A nanobody against a PemK/MazF family toxin

An aspartate stands out on a helix of this target, next to a stretch of mostly hydrophobic surface. The protein is a type II toxin-antitoxin system PemK/MazF family toxin from Micrococcaceae, and the binder is a nanobody. Every structure and every effect on binding here is computed, not measured.

Target sequence: MPPEQNRTTHPRRPVVVLTGDHKNDDSDWPIVVVCPVSSGAQVSEYDVRIPANTGGLSSKGWARVCLIQPLDKAFLDDRIGQLEANMVDQLMANYLGYLGAI

Starting nanobody: QVQLQESGGGLVQPGGSLRLSCAASGSTDGIFAMGWYRQDPGKGRELVALIFRGGFTIYAGSVKGRFTISRDNAKNTVYLEMSSLKPEDTAVYYCNAGRLLLSGGFEEFWGQGTQVTVSS

The two are predicted to dock like this:
Amino acid sequence: MPPEQNRTTHPRRPVVVLTGDHKNDDSDWPIVVVCPVSSGAQVSEYDVRIPANTGGLSSKGWARVCLIQPLDKAFLDDRIGQLEANMVDQLMANYLGYLGAI
Amino acid sequence: QVQLQESGGGLVQPGGSLRLSCAASGSTDGIFAMGWYRQDPGKGRELVALIFRGGFTIYAGSVKGRFTISRDNAKNTVYLEMSSLKPEDTAVYYCNAGRLLLSGGFEEFWGQGTQVTVSS
């Protein structure tokens, strides 16, 4: 990507990768779908709380479901942990609610 | 793409039980949830139950405690065990699957529907 269009002016931020291992591990496939995680207060009813010391986070965070988005794999850094399947499911259930499917 | 094959509907008396099945075939990568909706004539489809890839379940309030959704990972199949059936459970039941799109949205797939009739 061009350097100015690929600015990383923000601090490094954790994300939950939602795409399956098949797409994630495919070197010919450049995109994953992610849910950003940030600290602070709940902003949306769809935010999912991630407790401290969960998924590689030292402090509590919020999975910001309304910001689920595709991301170029080149922007991903190290894997810092793994969320339990039920938490990922809750994240996806909230996303369906946000999108009006349920 | 994804094909959903439903079975198990039929006629049953009030208080009876039925088991619905839905098998998914085709390109099932990315399916994150499967389940059932139902529809009365002249009305929209309403959610009955969903089960997510990790086992999390959602039920409509009207069926909670009477219906149980489950998944057989080996067969790529979900089941709806319906008990204590009431005349108001009469509907066409549609299997549904949701797949995550690379755009961040989702794609839905629907079965053809199976009739459940609860009457004496």

Numbering runs sequentially along each chain, with no antibody scheme. The aspartate, target D89, starts out hydrogen-bonded to the backbone of binder G54, G55 and F56 in CDR2. Binder F32, F52 and F106 cover the helical surface around target L96, while framework residues Y37 and L47 meet the target's tail. In CDR3, L100 and L102 reach toward target V33 and W29, and the G104 backbone bonds to target Y95.

What does R53S/G104V do to the starting nanobody?

Prediction: Binding is expected to be much weaker. Binder R53 only grazes target D89, whereas G104 bonds to target Y95. Valine may restrict a backbone that needs glycine's freedom, but the candidate cannot be placed reliably on the target, and neither mutation can be blamed alone.

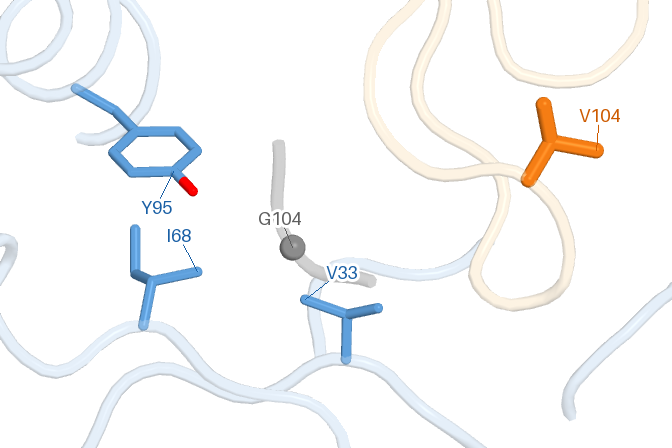
G104V is overlaid on the earlier pose, with the old residue gray, the new one orange and target V33, I68 and Y95 blue. The close-ups each come from a single predicted structure, whose polar contacts are dashed; some don't hold up in repeat predictions, and the text doesn't count them.

How does L50E/L102F fare?

Prediction: The pair is predicted to destabilize the complex greatly, leaving no dependable pose. Binder L50 in CDR2 lightly brushes target L96 and I102, so glutamate may put a charge in greasy surroundings. Phenylalanine might also fit poorly where binder L102 rests against target W29.

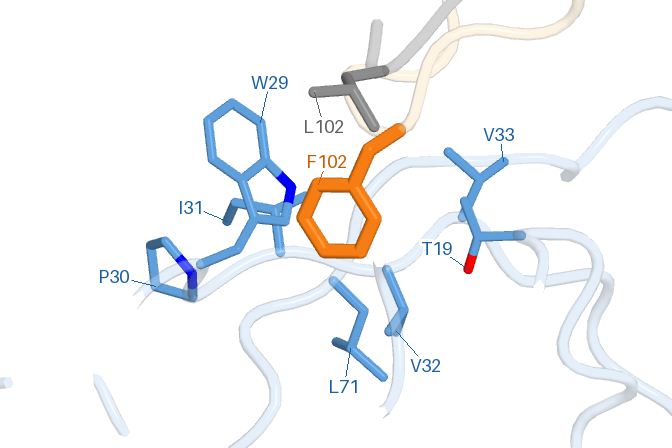
L102F is overlaid on the earlier pose near target T19, W29, I31 and V32.

What follows from G54E/G104L?

Prediction: Computed binding is far weaker, and no convincing arrangement emerges. Both binder glycines use their backbones, G54 to bond with target D89 and G104 with target Y95. Large side chains could crowd or reshape either loop.

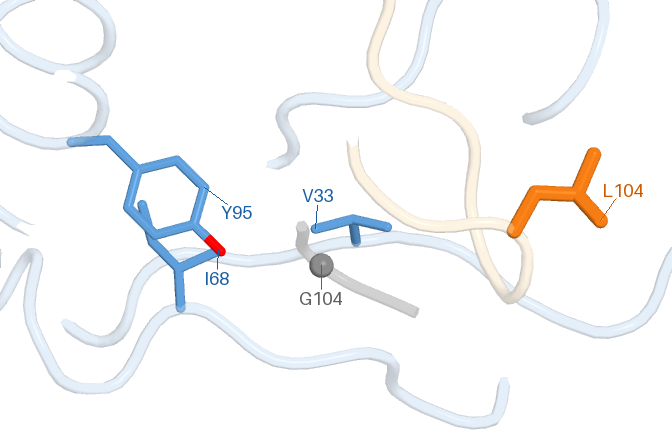
G104L appears on the earlier pose beside target V33, I68 and Y95.

And G55N/L100Y?

Prediction: Predicted binding is much weaker, with the nanobody's position uncertain. Asparagine may alter the turn where binder G55 bonds to target D89, or tyrosine may be too large where binder L100 nestles against target L18 and V33.

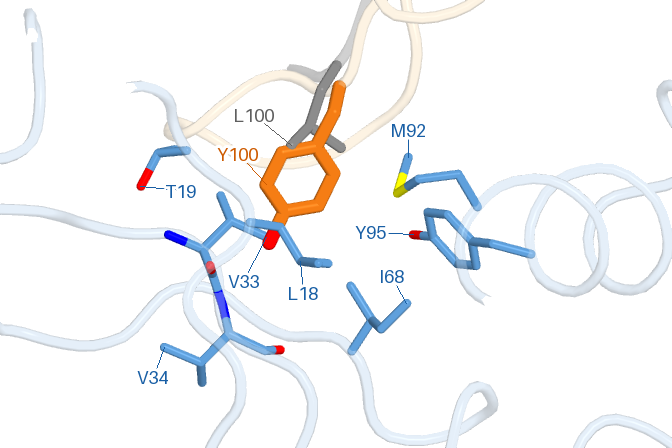
L100Y is superimposed on the earlier pose among target L18, V33, M92 and Y95.

What happens with G104A alone?

Prediction: This mutation is predicted to destabilize the complex severely. Just a methyl group, added where the binder backbone bonds to target Y95, leaves no trustworthy pose. In this sequence, the loop seems to depend on glycine's small size or flexibility.

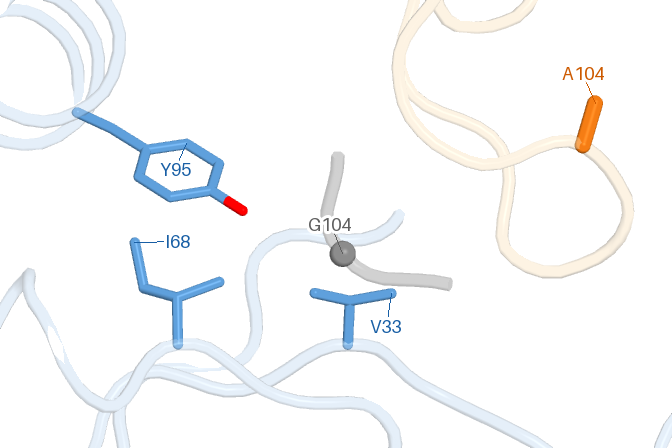
G104A is set on the earlier pose with target V33, I68 and Y95.

What does F56L do in CDR2?

Prediction: Predicted binding is stronger, and this candidate becomes the running best. Binder L56 keeps the backbone hydrogen bond and the side-by-side contact with target D89, but gives up phenylalanine's contact with target A93. A smaller hydrophobic group may sit more comfortably against the helix, though the contacts alone do not explain the gain.

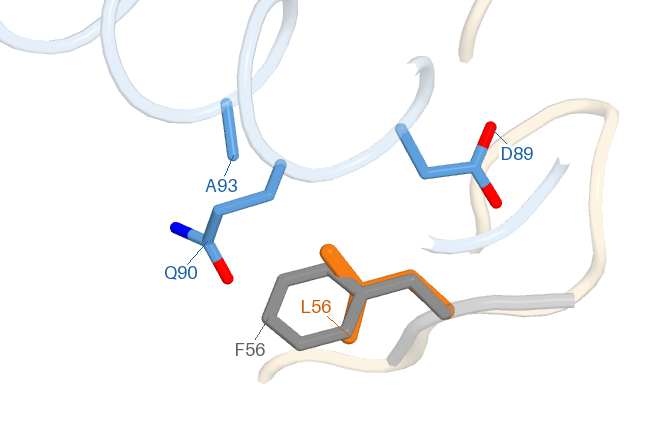
F56L is shown with target D89, Q90 and A93.

With F56L carried forward, how does G104A fare?

Prediction: Modelled binding is far weaker than for the running best. Binder A104 loses glycine's bond to target Y95 and finds no lasting partner. Elsewhere, binder D29 gains target H22 and K23, and binder L102 gains target I31, but binder L100 leaves target V33. This suggests a shift into a poorer fit.

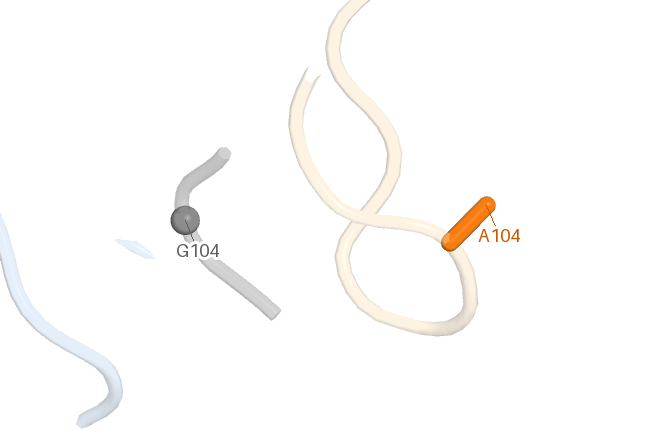
G104A is shown with the old binder laid onto the new pose and no target residue near enough to draw.

What comes of L100V/F106R in CDR3?

Prediction: Together they are predicted to destabilize the complex greatly, and no reliable pose remains. Valine shortens the binder side chain that reaches target L18 and V33. Arginine puts a charge where binder F106 covers nonpolar target L96, L99 and A101. Either could spoil the hydrophobic fit.

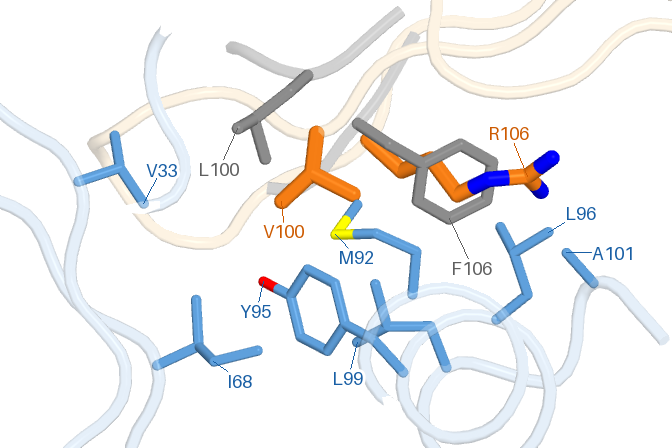
L100V and F106R are overlaid on the earlier pose near target V33, L96, L99 and A101.

How about G54E/L56F in CDR2?

Prediction: Binding is computed to be much weaker. Binder E54 keeps its backbone bond to target D89 and now lies against target A85 and D89. The restored F56 regains target A93, while binder L50 loses target I102. Undoing F56L probably costs something, and glutamate may be repelled by the neighbouring aspartate, so added contact need not be favorable.

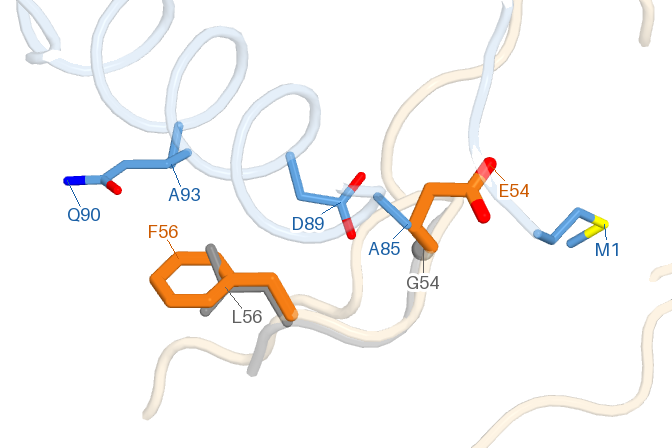
G54E and L56F are shown beside target A85, D89, Q90 and A93.

What does the opposite charge, G54K, do?

Prediction: Lysine is predicted to destabilize the complex sharply. Although it could in principle pair with target D89, the bonding partner of binder G54, the candidate has no credible pose. Candidates with either charge here fare badly, which suggests that the turn needs glycine's compactness or backbone angles.

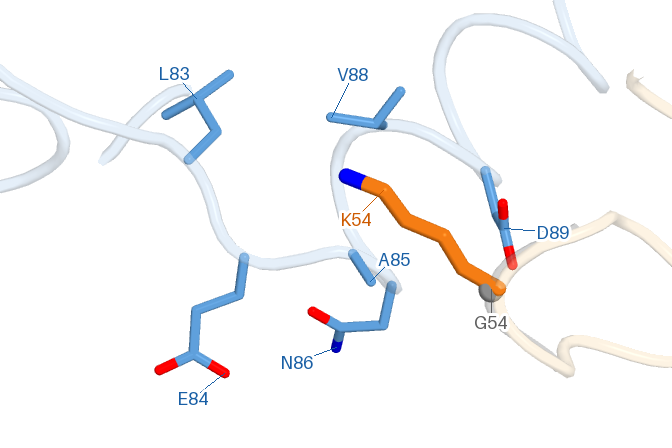
G54K is placed on the earlier pose near target E84, A85 and D89.

What is the effect of G104A/E108Q in CDR3?

Prediction: The pair is predicted to stabilize the complex, and both mutations join F56L in the running best. Binder A104 retains the backbone bond to target Y95 and adds contact with target I68 and Q69, while binder L50 loses target I102. Binder position 108 has no persistent target contact before or after.

Yet E108Q is all that separates this candidate from G104A on the same background. Removing the negative charge may change the loop's preferred shape or its longer-range electrostatics. Its effect without A104 is untested.

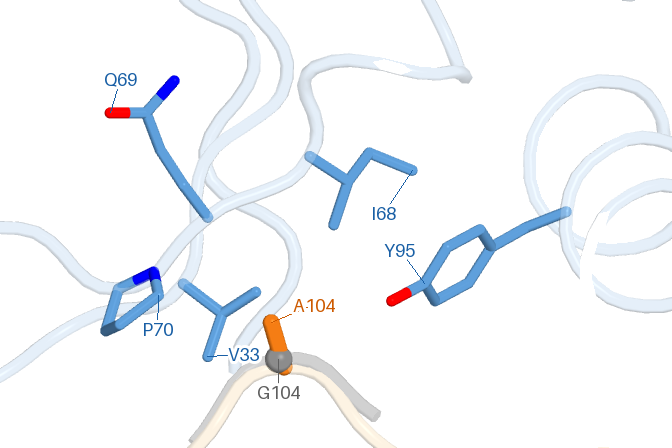
G104A is shown with target I68, Q69 and Y95.

Where does F52N/A104P lead?

Prediction: Predicted binding is far weaker, with no well-defined placement. Binder F52 in CDR2 spans target D89, M92, A93 and L96, a surface that small, polar asparagine would struggle to cover. Proline could also distort the binder backbone that bonds to target Y95. The two effects cannot be separated.

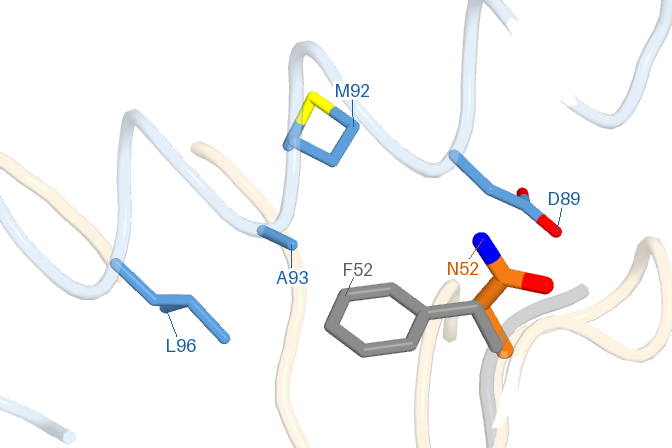
F52N is overlaid on the earlier pose against target D89, M92, A93 and L96.

What does L102P do in CDR3?

Prediction: Computed binding is stronger, so L102P enters the running best. Where leucine meets only target W29, proline also reaches target T19 and V32. Binder L100 gains target T19, and binder S103 settles against target W29, while A104 loses its contacts with target I68, Q69 and Y95. Proline's ring may hold the loop in a shape that suits the W29 region well enough to outweigh those losses.

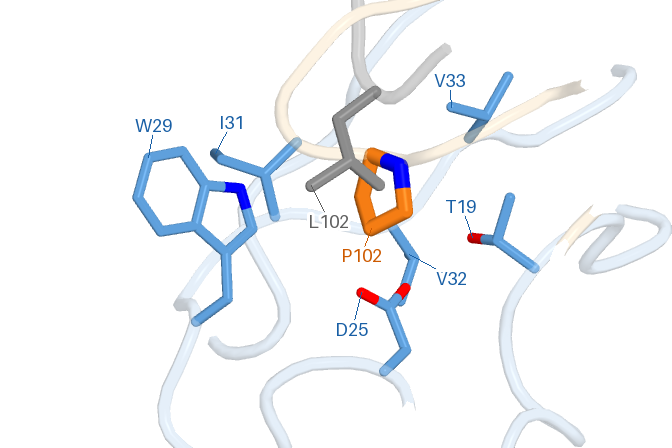
L102P is shown among target T19, W29 and V32.

How does L100Y fare as a single mutation?

Prediction: It is predicted to destabilize the complex greatly, and the nanobody cannot be positioned with confidence. Binder L100 is tucked against target L18, T19 and V33, in a space probably too tight for a rigid ring with a polar tip.

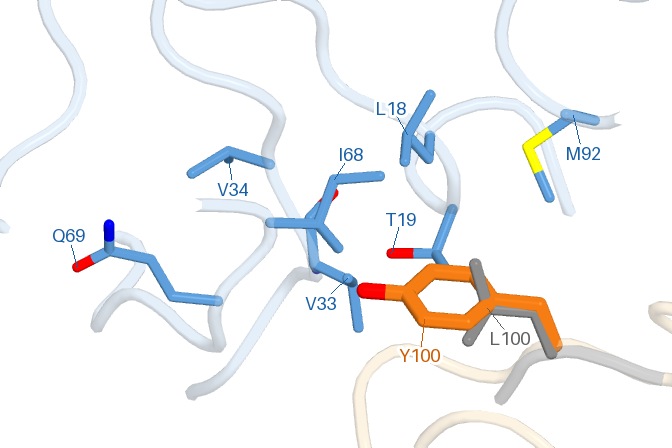
L100Y is superimposed on the earlier pose near target L18, T19 and V33.

What changes with F106L?

Prediction: Predicted binding is essentially unchanged, and the running best keeps F106. Leucine holds on to target L96 but not L99. Binder L100 trades target T19 for M92 and Y95, binder A104 gains target V33, and binder P102 loses target T19 and V32. These gains and losses may roughly cancel.

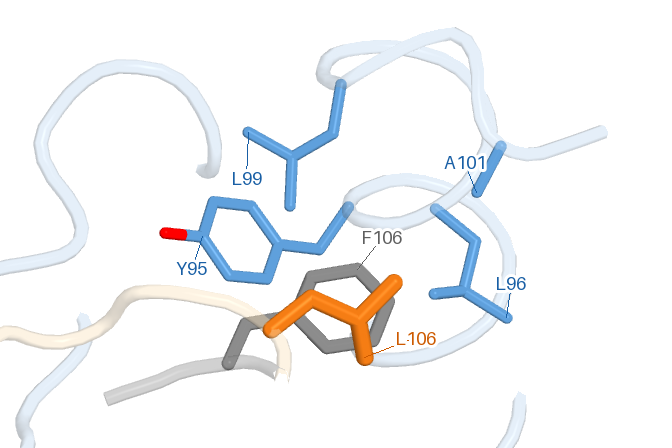
F106L is shown with target Y95, L96, L99 and A101.

And S103H, in the same loop?

Prediction: Modelled binding stays about level, so S103 remains. Serine and histidine both lean on target W29, and the larger side chain finds no new partner.

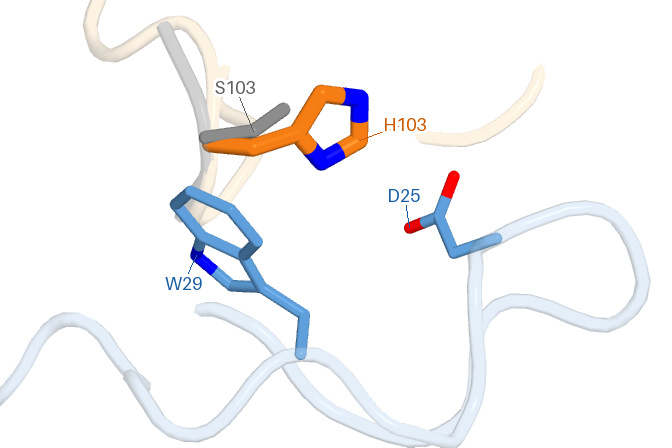
S103H is shown beside target D25 and W29.

What results from L100D?

Prediction: Binding is predicted to be much weaker. Binder D100 keeps target T19 and hydrogen-bonds to the backbone of target G20, but abandons L18 and V33. Binder G105 gains a backbone bond to target Y95, and F106 reaches target A101. However, binder P102 loses target T19 and V32, and S103 leaves target W29. The new bonds probably cannot repay the lost packing and the cost of a charge in a hydrophobic spot.

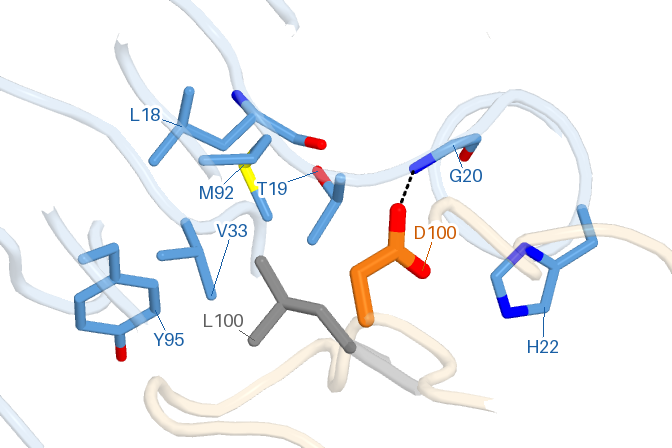
L100D is shown among target L18, T19, G20 and V33.

The best design overall carries F56L/L102P/G104A/E108Q. Its predicted binding is much stronger than that of the starting nanobody, and its interface is modelled with confidence.

Final nanobody: QVQLQESGGGLVQPGGSLRLSCAASGSTDGIFAMGWYRQDPGKGRELVALIFRGGLTIYAGSVKGRFTISRDNAKNTVYLEMSSLKPEDTAVYYCNAGRLLPSAGFEQFWGQGTQVTVSS

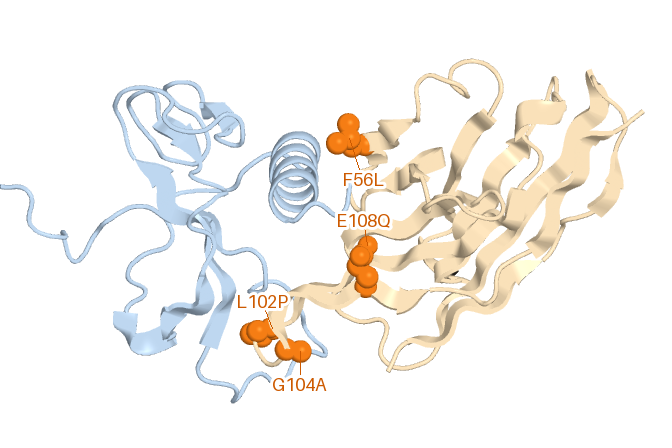
The whole final complex shows the target in pale blue, the binder in pale orange and the side chains that differ from the start as orange spheres.

What does this target want from a binder?

The predictions favor a CDR2 turn that offers its backbone to target D89, with G54 and G55 retained and leucine preferred to phenylalanine at 56. Beside it, binder F32 and F52 cover target M92 and L96, and position 106 takes either phenylalanine or leucine. Framework Y37 and L47 hold target A101 and I102, though they, like F32, are never varied.

In CDR3, the predictions favor leucine at 100 against target L18, T19 and V33, and proline at 102 against target T19, W29 and V32, with serine or histidine at 103. Alanine at 104 is favored only in company with E108Q. They disfavor tyrosine or aspartate at 100 and lysine at 54. Glutamate at 50 or 54, asparagine at 52, arginine at 106 and residues larger than alanine at 104 also look risky, although each appears only alongside another mutation.